# Side-chain swaps in a minibinder against a Bacteroides four-helix bundle protein

Target, a four-helix bundle protein from Bacteroides sp. (possibly a single domain of it): MMQNFEKLEVWQQARILVNDIYAITREFPEEERYGLTPQLRRAAISISSNIAEGAGRVSPKDQKHFFTMAFGSIYEVLSQIILSFDLGFINEDILQKIRTQIKTISGQLACLSSYIDKKINNSTPKP

Starting 63-residue minibinder: SEEEALKEKRIKYLTKVFREFGVKDDEVKFGLQGMSAETIAMNYDVAVKKLAGNPAFLKYAAQ

The two are predicted to dock like this:
Amino acid sequence: MMQNFEKLEVWQQARILVNDIYAITREFPEEERYGLTPQLRRAAISISSNIAEGAGRVSPKDQKHFFTMAFGSIYEVLSQIILSFDLGFINEDILQKIRTQIKTISGQLACLSSYIDKKINNSTPKP
Amino acid sequence: SEEEALKEKRIKYLTKVFREFGVKDDEVKFGLQGMSAETIAMNYDVAVKKLAGNPAFLKYAAQ
């Protein structure tokens, strides 16, 4: 049986990003074993984990909290992937691929959070 | 209003962050504009927290 978050396109895109980050970082220098490699992997996993957590919450406020945390992890991936490019661990084609994936995920998250705000308009304080 | 002005300022900041990271952002901006002021404030706070000590962001934010 498929879980609720597995039906979300944004989670599916985050899943693809995690797989790509693992493939990319597998080629990083051994010196990065305790540096960028685990940091980038952790940040990528956090995107998918926070999306899944938010999808499982009943409270719209809880859902938005986790989707906002997923945005935080997106910023970490962006900064770390740009550093990886600056250090020569990835080429420009890989950098642009990750930027495109992040654009898609970020857009979907922003629309999802906006949708949640619109759906709770009758329970949102007027003041 | 002051609340609407603050929300718009925060959206501009968030849009600039994505642009500075090289992420062209029409769908992101559309979604941000559809959020409540409270949700924008949450996103703004997270962005500031994650990026404040980040060397890559300081490099881009200096522009």

The site lay across the target's helices. It included a nonpolar patch formed by Phe71, Tyr75, Leu78 and Ile82, a stretch of small residues from Ser106 to Ser114, and polar groups such as Lys64, Thr68, Glu76 and Asp117. The binder met it with its first three helices and adjoining loops. Throughout, residues numbered above 60 are the target's, and the rest are the binder's.

All structures and binding effects described here were computed, not measured. Each step applied one or more swaps to the current lead, meaning the best design up to that point.

## 1. K50E

The K50E variant's predicted affinity was lower than that of the starting design. Lys50, on binder helix 3, had lain against target Gly72 and Glu76 and formed a salt bridge with the latter. Glu50 touched Gly72 and Tyr75 but placed a negative charge near Glu76. The pose shifted, and binder Phe21 left Ser79. Replacing an attraction with a repulsion probably explained the loss, and the swap was dropped.

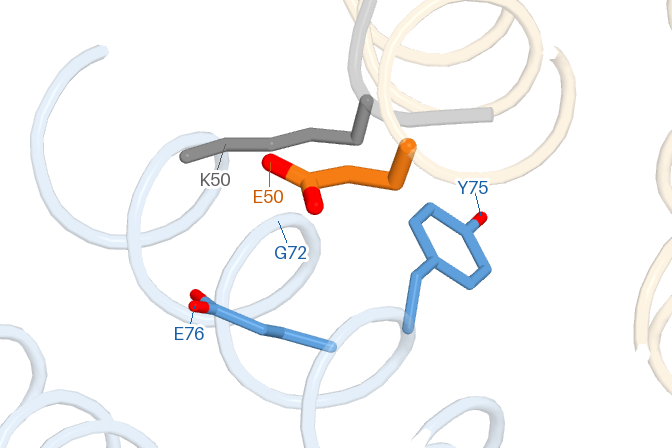
K50E near target Gly72, Tyr75 and Glu76, with the old side chain gray, the new one orange and target residues blue. Dashes in these pictures mark polar contacts in a single prediction; the discussion ignores those that don't recur across predictions.

## 2. E27D, L32Q and K59R

With E27D, L32Q and K59R included, the binder was predicted to fall far short of the current lead. On helix 2, Glu27 had rested on target Gly107 and Leu32 had grazed Ala110, while Lys59 on helix 4 had no consistent contact. The variant could not be placed reliably on the target. Making Leu32 polar might have weakened the binder's own packing, but no single swap could be blamed, and none was kept.

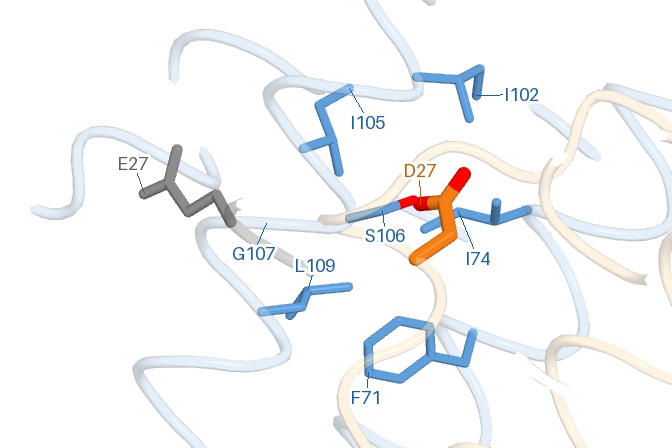
E27D, with the variant overlaid on the earlier pose, near target Phe71, Ile102, Ser106 and Gly107.

## 3. E27K

E27K gave what was likely a better binder than the current lead, by prediction. Lys27 preserved the contact that Glu27 had made with target Gly107 and also reached Cys111. Lysine's longer hydrocarbon stem may have covered these small residues better. The charge reversal could also have mattered, although no salt bridge appeared. This variant became the current lead.

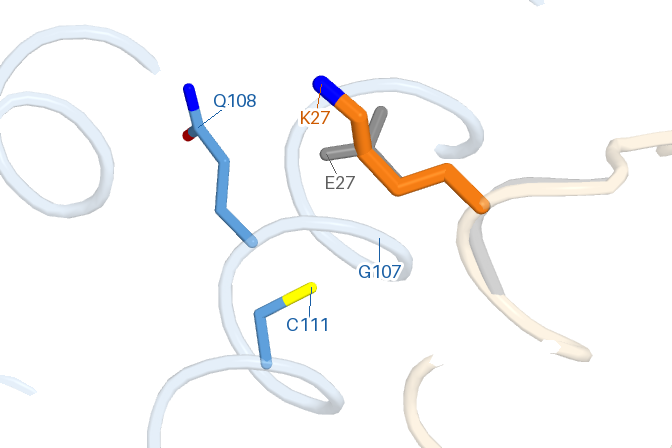
E27K beside target Gly107, Gln108 and Cys111.

## 4. K7Y

For K7Y, the computed binding verdict was much worse. Neither lysine nor tyrosine at this helix 1 position touched the target consistently, yet the pose moved. Binder Phe21 picked up Ile102 but lost Ile82 and its backbone hydrogen bond to Arg99, and Val23 left Leu78. The effect appeared indirect, and the contacts did not show how it arose. Lys7 was retained.

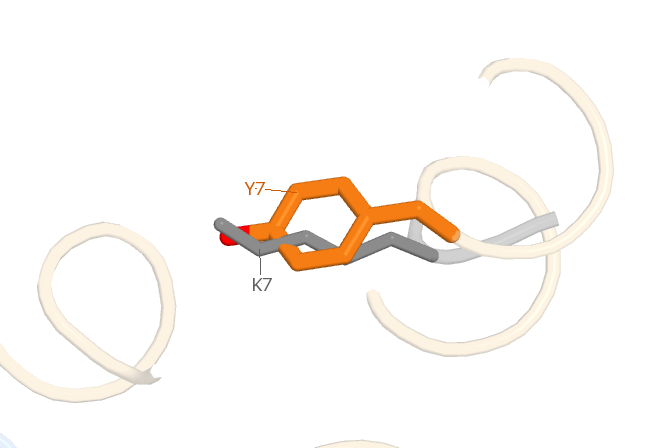
K7Y, with no target residue close enough to be drawn.

## 5. V23L, K24F and N43L

Together, V23L, K24F and N43L were predicted to destabilize the complex. In the loop after helix 1, Leu23 kept target Leu78 and Lys103 but exchanged Arg99 for Ile102. Phe24, like Lys24, only brushed Lys103. On helix 3, Leu43 still touched Thr68 and added Phe71, but could not make asparagine's hydrogen bond to Thr68.

Elsewhere, binder Phe21 gained Tyr75 and Glu38 formed a salt bridge with Lys61, while Phe18 lost Tyr75, and both Phe18 and Val28 lost Ser106. The missing hydrogen bond and the rearranged packing were plausible costs, but the swaps' effects could not be separated. The lead was unchanged.

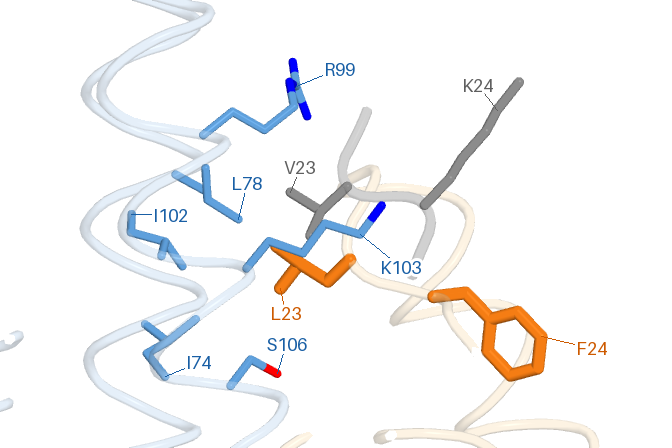
V23L and K24F near target Leu78, Arg99, Ile102 and Lys103.

## 6. L14N, F18Y and T39S

The variant carrying L14N, F18Y and T39S had a far lower predicted affinity than the current lead. On helix 1, Leu14 had skimmed target Tyr75, and Phe18 had nestled against Phe71, Tyr75 and Ser106. Thr39 on helix 3 had hydrogen-bonded to Lys64 and Asp117. No dependable pose emerged for the variant. Adding polar groups beside the aromatic patch may have been costly, though no swap was isolated. All were discarded.

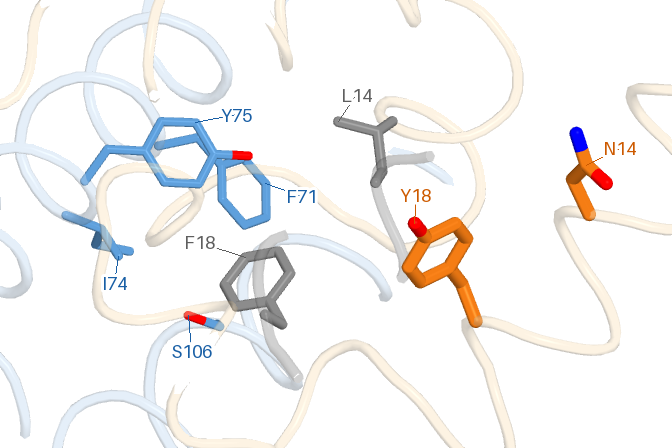
F18Y and L14N, with the variant overlaid on the earlier pose, near target Phe71, Ile74, Tyr75 and Ser106.

## 7. K27L

With K27L, the binder was expected to underperform the current lead. Leucine met target Gly107 and Cys111 just as lysine had, while binder Val23 lost touch with Arg99. The local contacts did not explain the decline, and Lys27 stayed.

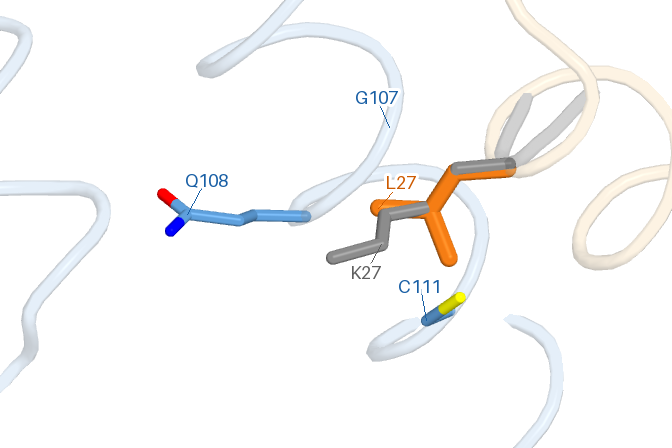
K27L beside target Gly107, Gln108 and Cys111.

## 8. V17A

V17A yielded a likely poorer binder than the current lead, as modelled. Val17 on helix 1 had leaned on target Tyr75, and the shorter alanine made no lasting contact. Nothing replaced that packing, which may have left the tyrosine ring less covered. Val17 was kept.

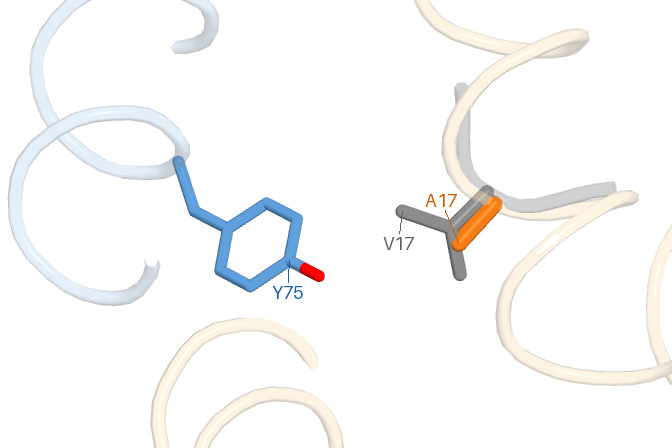
V17A next to target Tyr75.

## 9. F21M

The predicted binding verdict for F21M was a large decline. Phe21, late in helix 1, had sat against target Leu78 and Ile82, with a backbone hydrogen bond to Arg99. Met21 kept Leu78 but otherwise lay among Ile74, Tyr75, Ile102, Lys103 and Ser106. Binder Glu20 now made a backbone hydrogen bond to Arg99 and Phe57 reached Leu78, while Val23 lost Leu78 and Arg99, and Asp25 lost Lys103.

A wider spread of contacts therefore did not mean a better design. The rigid ring may have held this end of the interface in an arrangement that flexible methionine could not maintain. Phe21 remained.

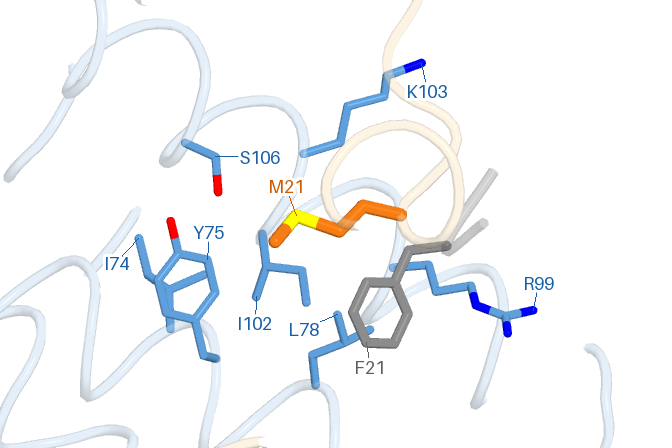
F21M, with the old binder overlaid on the new pose, among target Ile74, Tyr75, Leu78, Arg99, Ile102, Lys103 and Ser106.

## 10. V28Y

V28Y was computed to make the complex less stable. Val28 on helix 2 had touched target Ser106. Tyrosine kept that contact, reached Phe71 and hydrogen-bonded to Tyr75. However, binder Phe18 lost Phe71, and Asn43 lost its packing against Thr68. The large ring seemed to compete for space that Phe18 already used well, and the swap was not adopted.

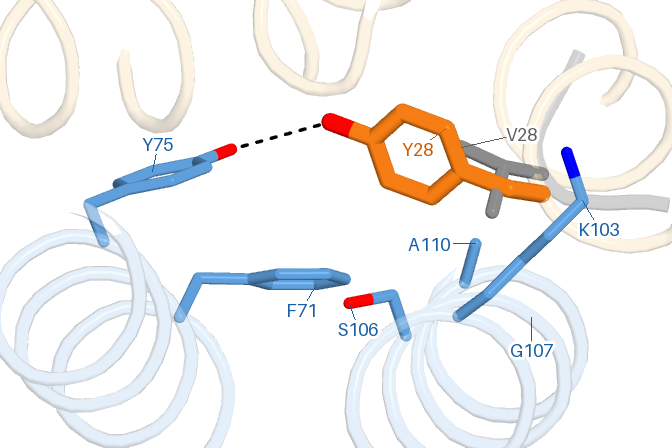
V28Y near target Phe71, Tyr75, Ser106 and Ala110.

## 11. F21I

The F21I variant's modelled affinity was far below that of the current lead. Ile21 retained target Leu78 and the backbone hydrogen bond to Arg99 but did not reach Ile82, and binder Val23 again lost Leu78 and Arg99. Methionine had shed these same packing contacts, suggesting that the position needed phenylalanine's size and shape as well as its hydrophobicity. The lead stood.

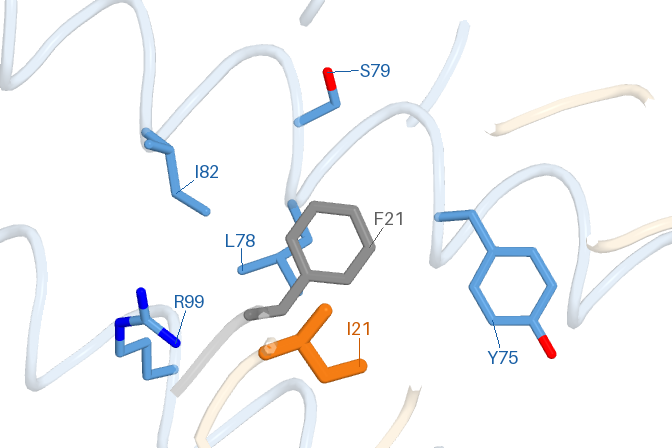
F21I near target Tyr75, Leu78, Ser79, Ile82 and Arg99.

## 12. K24F

With K24F alone, the binder was predicted to outbind the current lead. This loop position made only glancing contact with target Lys103, before and after. Binder Val23 gained Ile102, and Phe18 lost Ser106. Removing a positive charge near Lys103 or resettling the loop might have helped, but the contacts gave no clear answer.

The variant became the current lead. In hindsight, the loss in step 5 probably came from V23L, N43L or the combination of swaps.

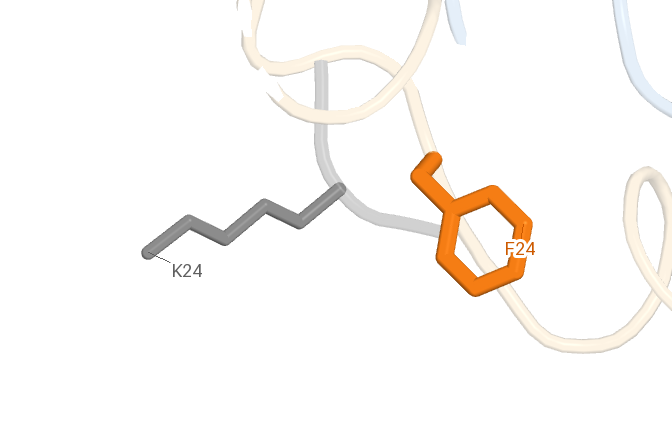
K24F, with no target residue near enough to be shown.

## 13. V17A

On the Phe24 background, V17A was predicted to be about on par with the current lead. Position 17 again lost target Tyr75, but this time binder Leu51 came into contact with that ring. This may have supplied the compensation missing in step 8. The lead kept Val17.

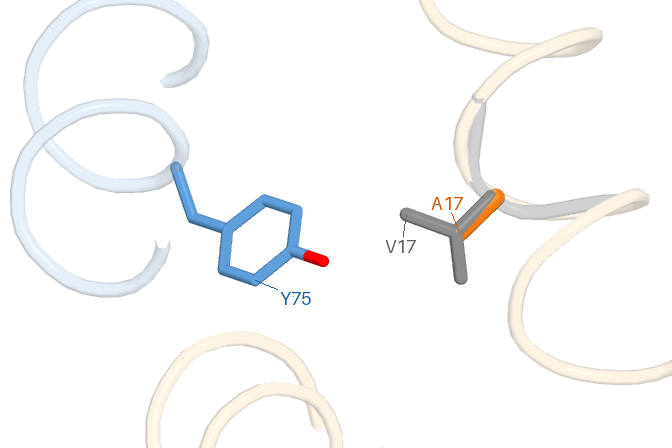
V17A beside target Tyr75.

## 14. K27L

The computed binding verdict for K27L on this background was roughly steady. Leu27 maintained lysine's contacts with target Gly107 and Cys111 and added Gln108, and the loss at binder Val23 seen in step 7 did not recur. Leucine's cost thus appeared to depend on the surrounding sequence. Lys27 was carried forward.

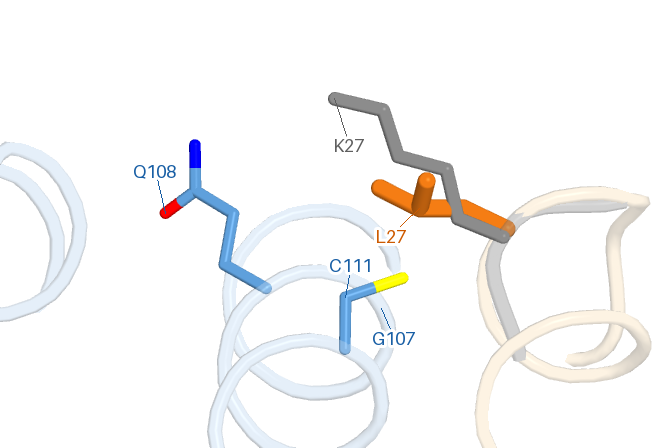
K27L against target Gly107, Gln108 and Cys111.

## 15. F18N

F18N was predicted to destabilize the complex severely. Phe18 had been lodged against target Phe71 and Tyr75, whereas the asparagine variant had no reliable bound arrangement. A small polar amide was probably a poor substitute for a nonpolar ring among these aromatics. Phe18 was retained.

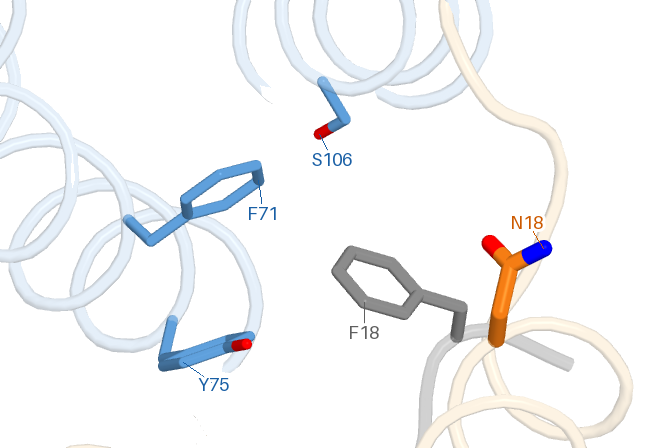
F18N, with the variant overlaid on the earlier pose, near target Phe71, Tyr75 and Ser106.

## 16. V17A, K27L and K29D

With V17A, K27L and K29D combined, predicted affinity was far lower than the current lead's. Val17 had contacted target Tyr75, and Lys27 had contacted Gly107 and Cys111. Lys29 on helix 2 had no regular partner on the target. The variant's placement was too uncertain to interpret.

V17A and K27L had each been tolerated on this lead, so either K29D or the accumulated changes were probably responsible. Aspartate favors helices less than lysine does, which might have contributed. The set was dropped.

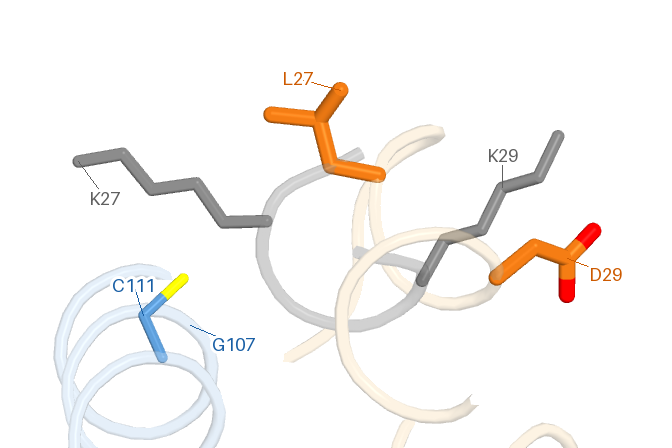
K27L and K29D, with the variant overlaid on the earlier pose, near target Gly107 and Cys111.

## 17. E20F, K49S and P55K

With E20F, K49S and P55K included, the binder was expected to bind more tightly than the current lead. These positions, on helices 1, 3 and 4 respectively, made no sustained target contact before or after. The only contact change was the loss of the hydrogen bond from binder Asn54 to target Ser79, which did not explain the gain. An effect on the binder's own fold was possible, but no swap could be credited individually. All three entered the current lead.

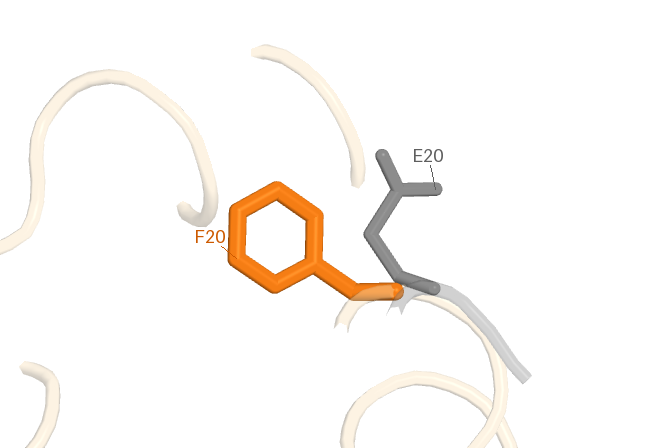
E20F, with no target residue within drawing range.

## 18. K27L, V28I and A37K

K27L, V28I and A37K together gave a likely much poorer binder than the current lead, by prediction. Lys27 had covered target Gly107 and Cys111, Val28 had touched Ser106, and Ala37 on helix 3 had no stable contact. No trustworthy pose was obtained. Extra bulk at position 28 might have crowded the interface, as tyrosine seemed to, but the cause remained unresolved. None of the swaps was kept.

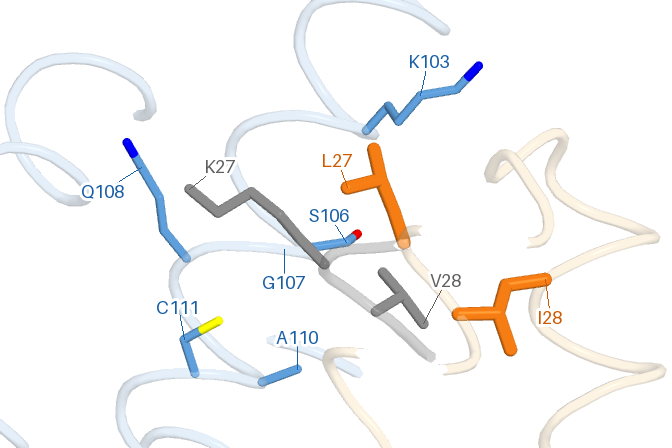
K27L and V28I, with the variant overlaid on the earlier pose, near target Ser106, Gly107, Ala110 and Cys111.

## The resulting design

The best design was that of step 17, carrying E20F, K24F, E27K, K49S and P55K: SEEEALKEKRIKYLTKVFRFFGVFDDKVKFGLQGMSAETIAMNYDVAVSKLAGNKAFLKYAAQ

It was predicted to bind far better than the starting design, and its interface was modelled with confidence.

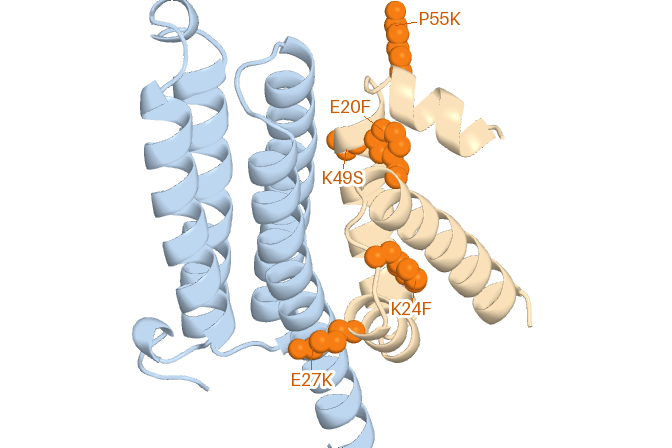
The whole final complex, with the target pale blue, the binder pale orange and the side chains that differ from the start as orange spheres.

## What the predictions favored at this site

The predictions favored phenylalanine at binder position 18, against target Phe71 and Tyr75, and at position 21, against Tyr75, Leu78 and Ile82. Val17 and Val23 flanked this core, with Val17 apparently dispensable when Leu51 covered Tyr75. Compact Val28 suited the space by Ser106. Lysine was preferred to glutamate both at position 27, over Gly107 and Cys111, and at position 50, opposite Glu76. Phenylalanine was preferred to lysine at position 24 despite scant direct contact.

The final model also held hydrogen bonds from binder Gly34 to target Ser114, Ser36 to Asp117, Thr39 to Lys64 and Asp117, and Asn43 to Thr68, plus a salt bridge from Glu38 to Lys61. None of these binder positions was tested alone.

The predictions argued against a small polar residue at position 18, aliphatic replacements at 21, a bulky ring at 28 and a negative charge facing Glu76. They also cautioned against judging a swap by its new contacts alone, or treating positions away from the interface, such as Lys7, as free to change.